# Side-chain substitutions in a minibinder against an oxidoreductase dimerisation domain

A protein surface that mixes nonpolar strand residues with charged side chains and exposed backbone poses a double problem: a binder must cover the nonpolar groups while compensating any polar group it takes away from water. The target here, a bacterial pyridine nucleotide-disulphide oxidoreductase dimerisation domain-containing protein, presents such a surface to a helical minibinder of 64 residues. All structures and changes in binding are computed, not measured.

Target sequence: MRYDFIPTAVFTDPSIGTVGYSEAQAREEFGEVAVYRSAFRPLKHTLSGSTERALVKLVVDTASDRVVGLHIVGQDAGEIVQGFAVAIKAGATKAVFDSTIGIHPTLAEEIVTLRNPVASPASALDI

Starting binder: HPPLTPAQEVRILQRQRRITQRQIRAERDGGAKRRLEAFLEFIEEAIPVLQVEDAQDRAARGEQ

In silico complex, binder last:
């Protein structure tokens, strides 16, 4: 089934937003994927003394370099995902994300500054 | 509103996990169901990440 890239958000506190494939779905569809993930405390929250955290995750099809999934926990996750959904639907690559200058300080800048993929959880020993 | 503690954030994600699991069981449209499944996978990944942050924050404050 072709993924329709419809963005989804739940406006809890923290907010949760997703668009595109999960890591597992992307591995099923594309085989080899690269996952980029960062958990951090946004500078805005640090300045206010807040302990709230954000988590961002990108899923990339390594064969095409396309970003096929974006997943966020944090303030304004739905608004951020809505903006990125257009780029993802249009076929933006990880290279395009990497070449995009982030707006500092924003939560969303983390999405274009991820450089090191995380280890794959698809090890046969973990199944 | 005061900022949430890490423990409160975890409880909110745990509740959202249960809601999403129920939505998946009720969903009949394949596309919508796959979106809910992707959402659930992310929530399940996020919970342990925030649980580690909560334990580290408690240790830094001398709380357990």
């Amino acid at each position: 089934m072709r993924y329709d890239f419809i963005p989804t958000a739940v406006f809890t506190d923290p907010s949760i937003g997703t668009v595109g494939y999960s890591e597992a779905q992307a591995r099923e569809e594309f085989g080899e994927v690269a996952v980029y993930r960062s958990a951090f405390r946004p500078l805005k929250h640090t300045l206010s003394g807040s302990t709230e955290r954000a988590l961002v995750k990108l899923v990339v099809d390594t064969a095409s370099d396309r970003v096929v999934g974006l997943h966020i926990v944090g303030q304004d996750a739905g608004e951020i995902v809505q903006g990125f959904a257009v780029a993802i639907k249009a076929g933006a690559t990880k290279a395009v994300f990497d070449s995009t200058i982030g707006i500092h300080p924003t939560l969303a800048e983390e999405i274009v500054t991820l450089r090191n993929p995380v280890a794959s959880p698809a090890s046969a020993l973990d199944i | 509103h005061p900022p949430l503690t890490p423990a409160q954030e975890v409880r909110i994600l745990q509740r959202q996990r249960r809601i999403t699991q129920r939505q998946i069981r009720a969903e009949r449209d394949g596309g919508a169901k796959r979106r809910l499944e992707a959402f659930l996978e992310f929530i399940e990944e996020a919970i342990p990440v925030l649980q580690v942050e909560d334990a580290q924050d408690r240790a830094a404050r001398g709380e357990q």

Each round makes one mutation in the incumbent, the best design so far, and is judged against it. Mutations always belong to the binder, and target residues are identified as such.

## Round 1: R35W

With R35W, predicted binding suffers. Arginine in the binder's second helix lies against target Y3 and I6 and forms a salt bridge with target D4. Tryptophan keeps no steady contact, so its larger surface apparently offers nothing in exchange for the ion pair.

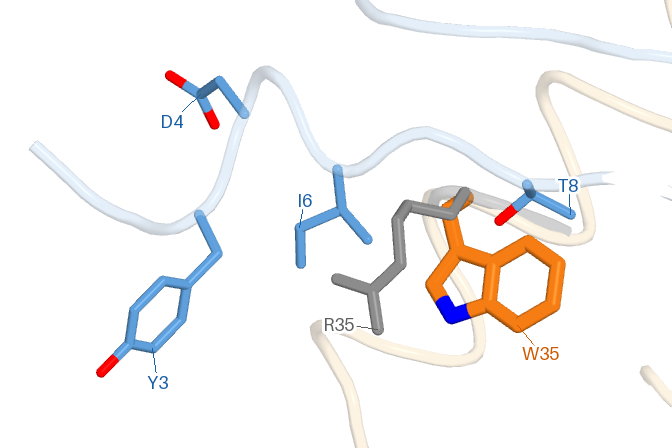
R35W beside target Y3, D4 and I6, with the old side chain gray, the new one orange and target residues blue. In every panel, a dashed line is a polar contact in that particular model; only those that persist from model to model count as bonds in the text.

## Round 2: E45T

Relative to the incumbent, E45T seems to leave modelled complex formation unaffected. The second-helix glutamate pairs with target R37 and K57, which threonine only grazes. Relief of repulsion from nearby target E23 may offset some of the loss. E45 is retained.

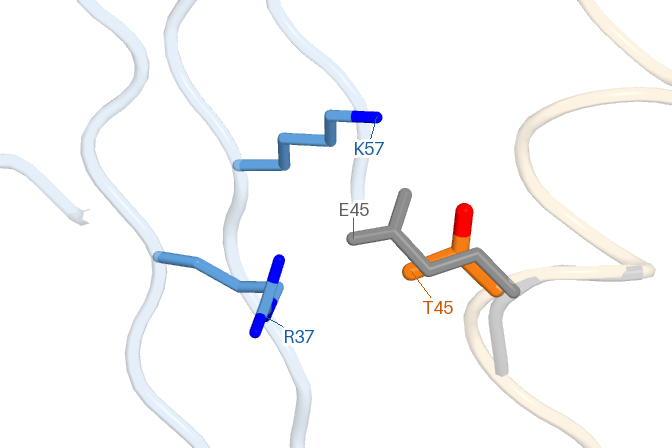
E45T with target R37 and K57.

## Round 3: D57R

The D57R variant is predicted to bind about as strongly as the incumbent. Reversing this charge, late in the second helix, removes a salt bridge to target R53 and places a positive group near target R41. Binder E9 now pairs with target R53, which may compensate. D57 stays.

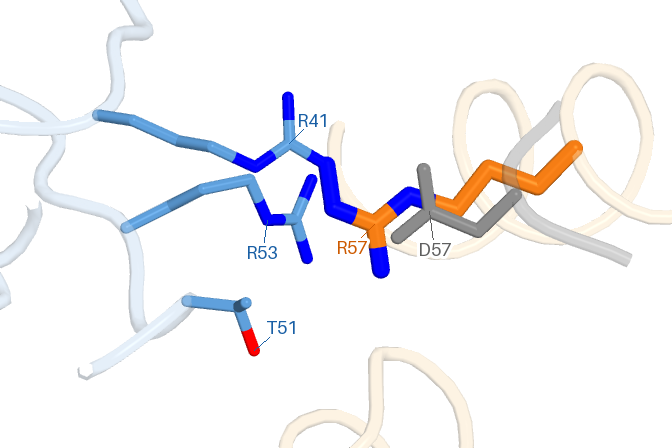
D57R near target R41, T51 and R53.

## Round 4: E41I

E41I is expected to be highly detrimental to binding. From the second helix, glutamate hydrogen-bonds to target S22 and to the backbone of target E23 and A24, where a target helix begins. Such exposed amides suit a carboxylate. Isoleucine still touches target S22, but its side chain cannot accept hydrogen bonds, the likely source of the penalty.

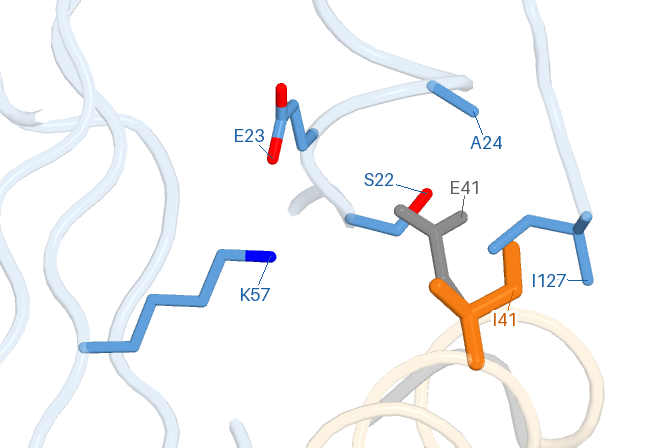
E41I with target S22, E23 and A24.

## Round 5: E53F

Following E53F, the modelled complex shows improved binding. This second-helix position gives up its salt bridge to target R53, but the ring still rests against that arginine and also reaches target A39. Nonpolar coverage appears to be worth more here than the ion pair. E53F is carried forward.

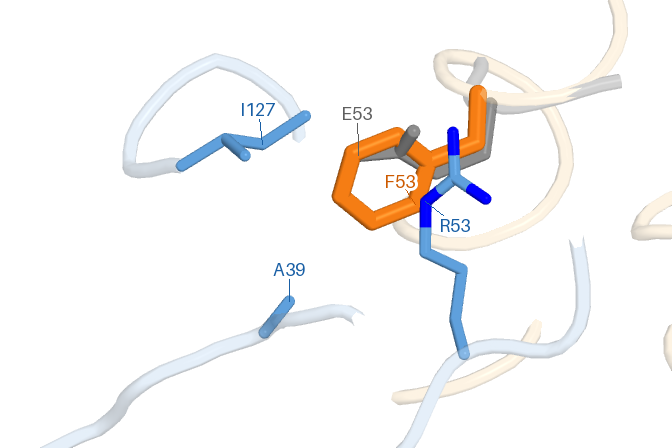
E53F beside target A39 and R53.

## Round 6: E45N

In the case of E45N, predicted binding suffers severely. The salt bridges to target R37 and K57 disappear, and asparagine only brushes the lysine. Threonine lost the same bridges without evident cost, albeit before E53F, so the contacts alone do not explain this drop.

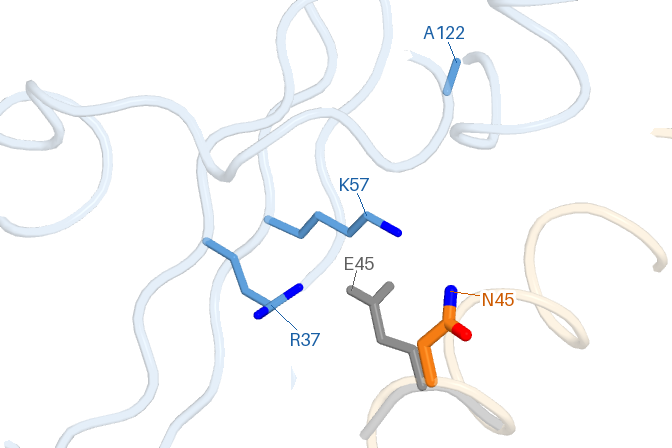
E45N near target R37 and K57.

## Round 7: F39W

F39W seems, in the model, to strongly disfavor complex formation. Phenylalanine on the second helix covers target strand residues T8, V10, I16 and T18. Tryptophan adds target A9 and G17, but binder R35 loses its bridge to target D4, and binder E9 its contact with target R53. The larger ring may fit only by displacing other parts of the binder.

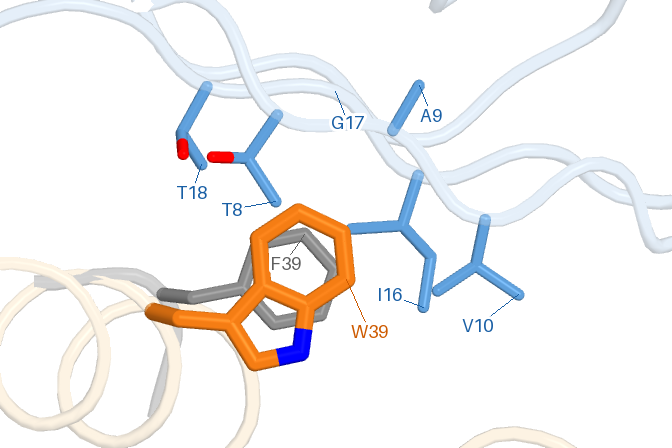
F39W among target T8, A9, V10, I16, G17 and T18.

## Round 8: V52L

The V52L variant is computed to bind about as well as the incumbent. Valine in the second helix touches the target's terminal I127, whereas leucine finds no lasting partner. Contact with this chain end probably contributes little. V52 remains.

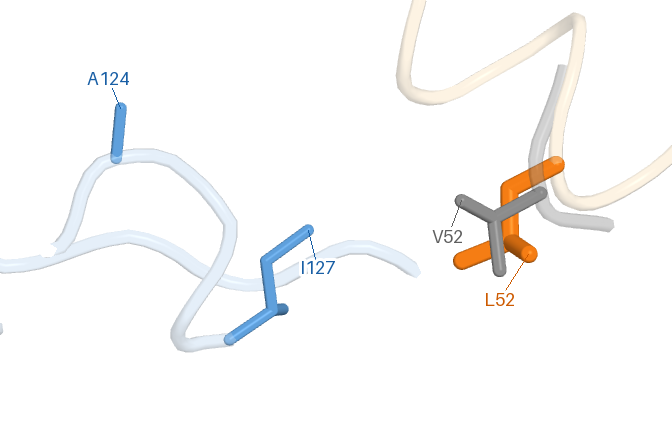
V52L with target A124 and I127.

## Round 9: P6A

P6A is predicted to be beneficial for binding. Proline, in the first helix, only skims target T51 and R53, and alanine skims just the latter. Elsewhere, binder L13 meets target P14 and binder D57 pairs with target R41, while binder E9 loses contact with target R53. The benefit may be indirect, arising from a small resettling of the helices. P6A joins E53F in the incumbent.

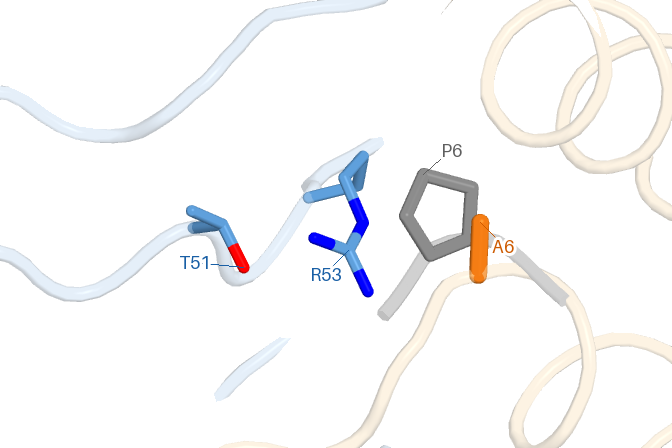
P6A near target T51 and R53.

## Round 10: F39K

Following F39K, the complex shows essentially unchanged predicted binding. Of the ring's partners, lysine keeps only target V10. Binder F42 also loses target I16, while binder Q16 gains target T12. The ring at position 39 thus seems less necessary than its contacts suggest, although it stays in the incumbent.

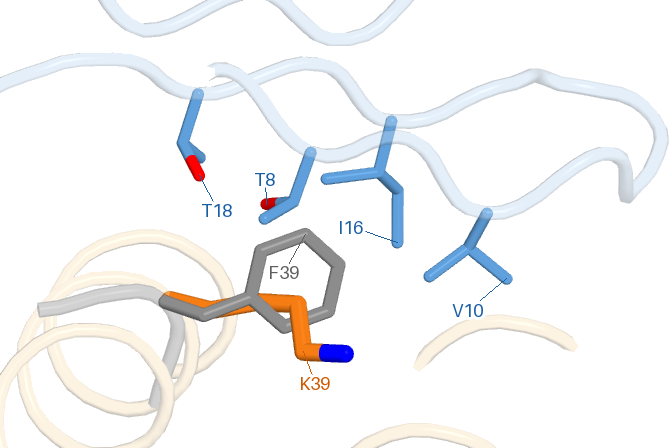
F39K with target T8, V10, I16 and T18.

## Round 11: R35L

With R35L, computed binding suffers. Leucine preserves the contacts with target Y3 and I6 but cannot pair with target D4. Since tryptophan also lost that salt bridge and fared worse than arginine, the charge is probably what matters.

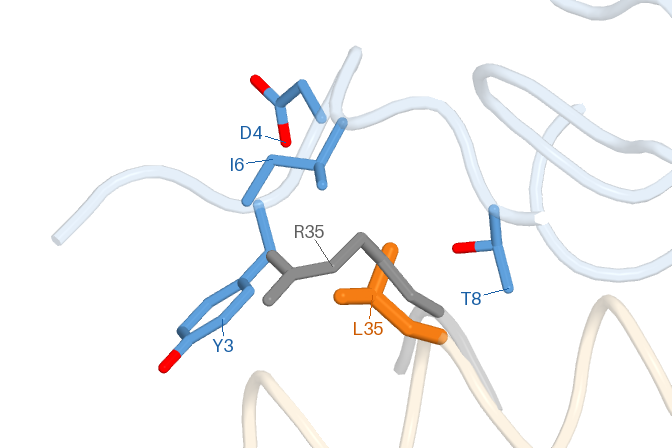
R35L beside target Y3, D4 and I6.

## Round 12: V49K

Relative to the incumbent, V49K appears to disfavor formation of the modelled complex. The second-helix valine touches target I127; lysine instead lies against target L55 and R37. Repulsion from that arginine plausibly outweighs the new contact.

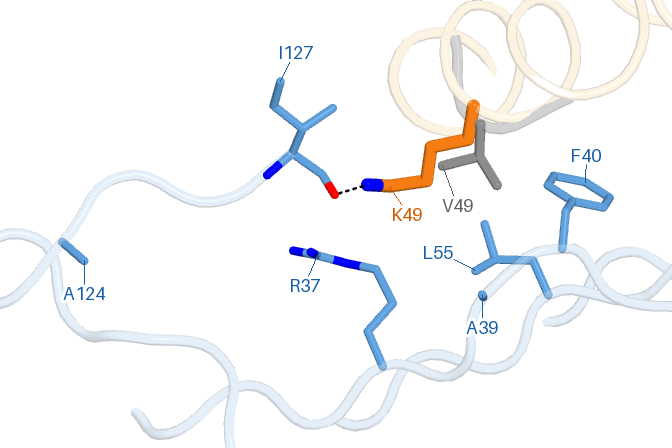
V49K among target R37, L55 and I127.

## Round 13: A38E

The A38E variant is predicted to bind far less strongly than the incumbent. Alanine in the second helix sits against target S22. Glutamate keeps that contact, reaches target Q25 and pairs with target R2, but the backbone hydrogen bond from binder R34 to target Q25 is lost, as is the contact of binder L13 with target P14. The space may be too tight for a long, charged side chain.

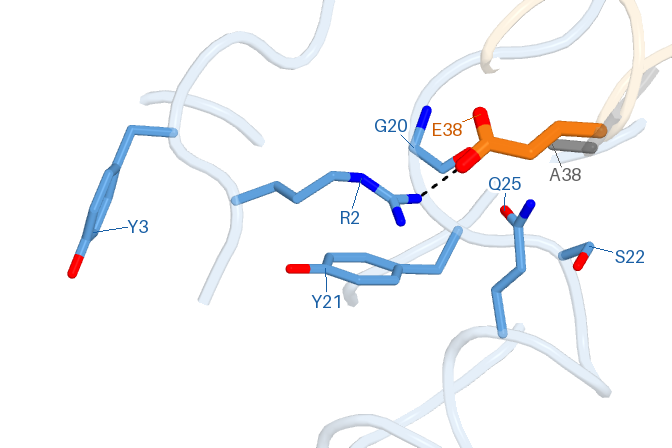
A38E with target R2, S22 and Q25.

## Round 14: L50F

L50F is expected to benefit binding. Leucine at this second-helix position contacts only target R53, while phenylalanine extends to target A54 and V73 as well. Binder L13 and E41 lose side contacts with target P14 and A24, respectively, but the added nonpolar burial seems to outweigh this. L50F is carried forward with P6A and E53F.

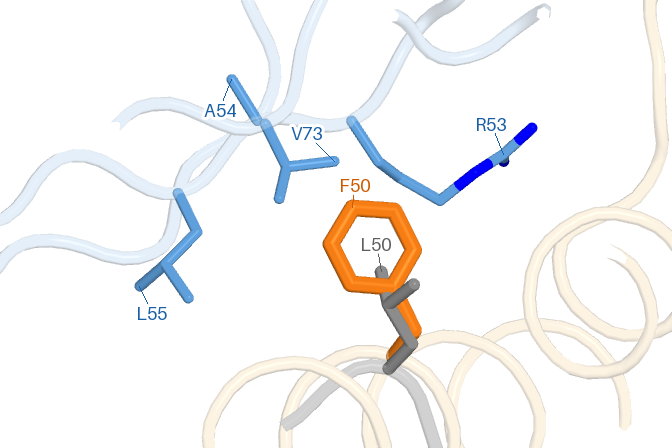
L50F beside target R53, A54 and V73.

## Round 15: E45R

After E45R, the modelled complex shows impaired binding. Arginine forfeits the bridges to target R37 and K57 and makes only glancing contact with target E23. Binder V49 also parts from target L55, and binder F50 from target A54. A long cation may sit poorly beside the basic pair and disturb neighboring packing.

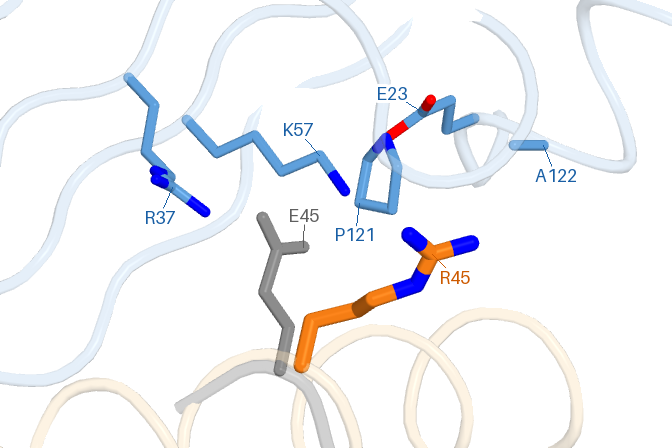
E45R near target E23, R37 and K57.

## Round 16: F39N

As for F39N, predicted binding is essentially unaffected. Asparagine trades the ring's broad contact for a hydrogen bond to target T18, and binder Q16 and F42 lose target I16. Taken with lysine and tryptophan, this suggests that the position tolerates polarity better than extra bulk. F39 is kept.

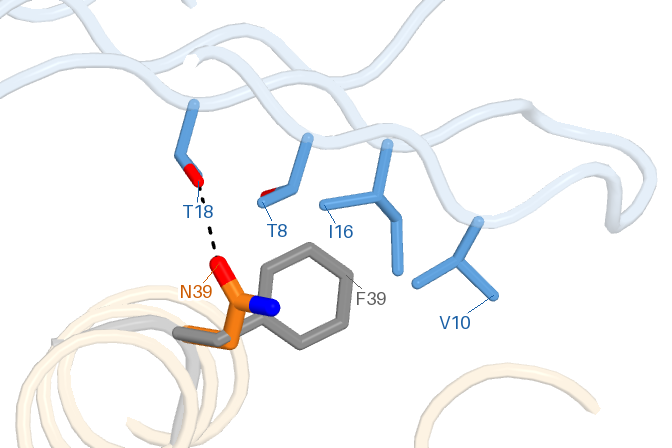
F39N with target T8, V10, I16 and T18.

## Round 17: L4M

L4M seems to leave computed complex formation much as it was. In the binder's N-terminal loop, either residue rests against target D13 and makes a backbone hydrogen bond to target R53, as befits a conservative exchange. L4 stays.

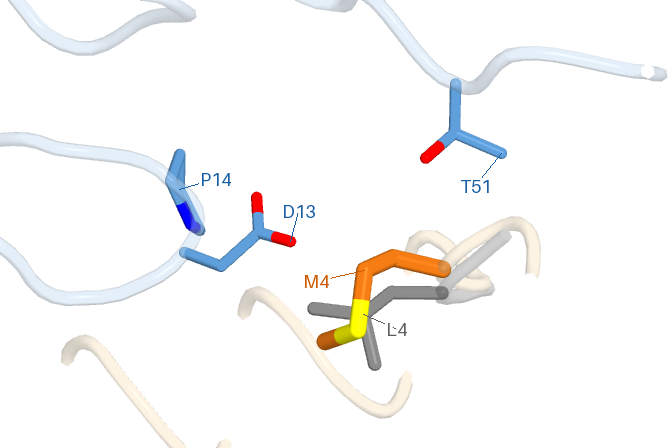
L4M near target D13, P14 and T51.

## Round 18: L4H

The L4H variant is predicted to bind about as strongly as the incumbent. Histidine preserves leucine's interactions and adds a hydrogen bond to the backbone of target D13. That bond may merely replace one with water, and the mutation is not adopted.

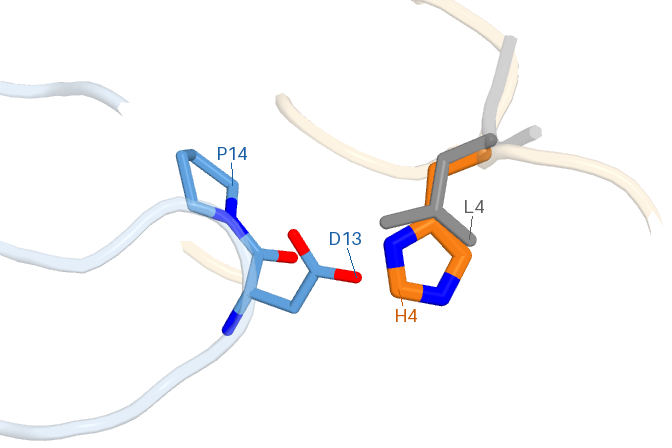
L4H beside target D13 and P14.

## The design with P6A, L50F and E53F

The best design overall combines P6A, L50F and E53F. It is predicted to bind far better than the starting binder, and its interface is modelled with confidence.

Final binder: HPPLTAAQEVRILQRQRRITQRQIRAERDGGAKRRLEAFLEFIEEAIPVFQVFDAQDRAARGEQ

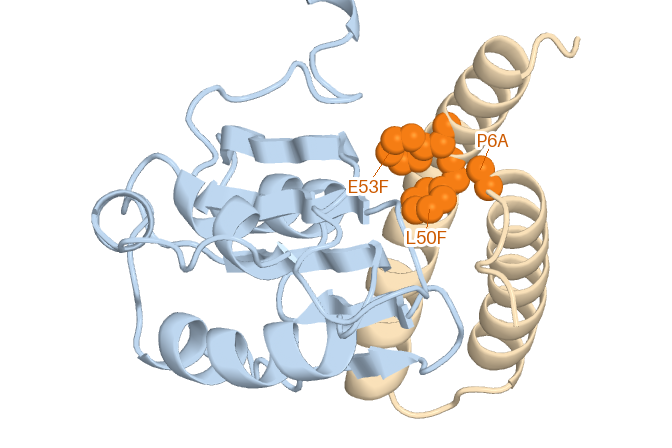
The final complex, with the target pale blue, the binder pale orange and the side chains that differ from the start as orange spheres.

## What this target asks of a binder

The predictions favor an interface carried mainly by the second helix. Phenylalanine is preferred at binder positions 50 and 53, where the rings lie against target R53 and reach target A54, V73 and A39. Binder F42 contacts a broad strand surface that includes target I16, L55 and V73, although no mutation tests its importance. In the first helix, alanine is favored over proline at position 6.

On the polar side, the predictions favor glutamate at binder position 41 for the start of the target helix, a small residue such as alanine at 38, and arginine at 35 opposite target D4. Glutamate suits position 45, facing target R37 and K57; threonine is tolerated there, but asparagine and arginine are not. Binder positions 4, 52 and 57 accept the replacements tried, and position 39 accepts lysine or asparagine.

The largest predicted penalties come from isoleucine at 41, asparagine at 45, tryptophan at 39 and glutamate at 38, with a lesser one for lysine at 49, beside target R37. Several of these residues make new contacts, so added contact alone is a poor guide. The models favor it where it covers nonpolar surface while sparing the polar interactions around target D4 and S22 to Q25.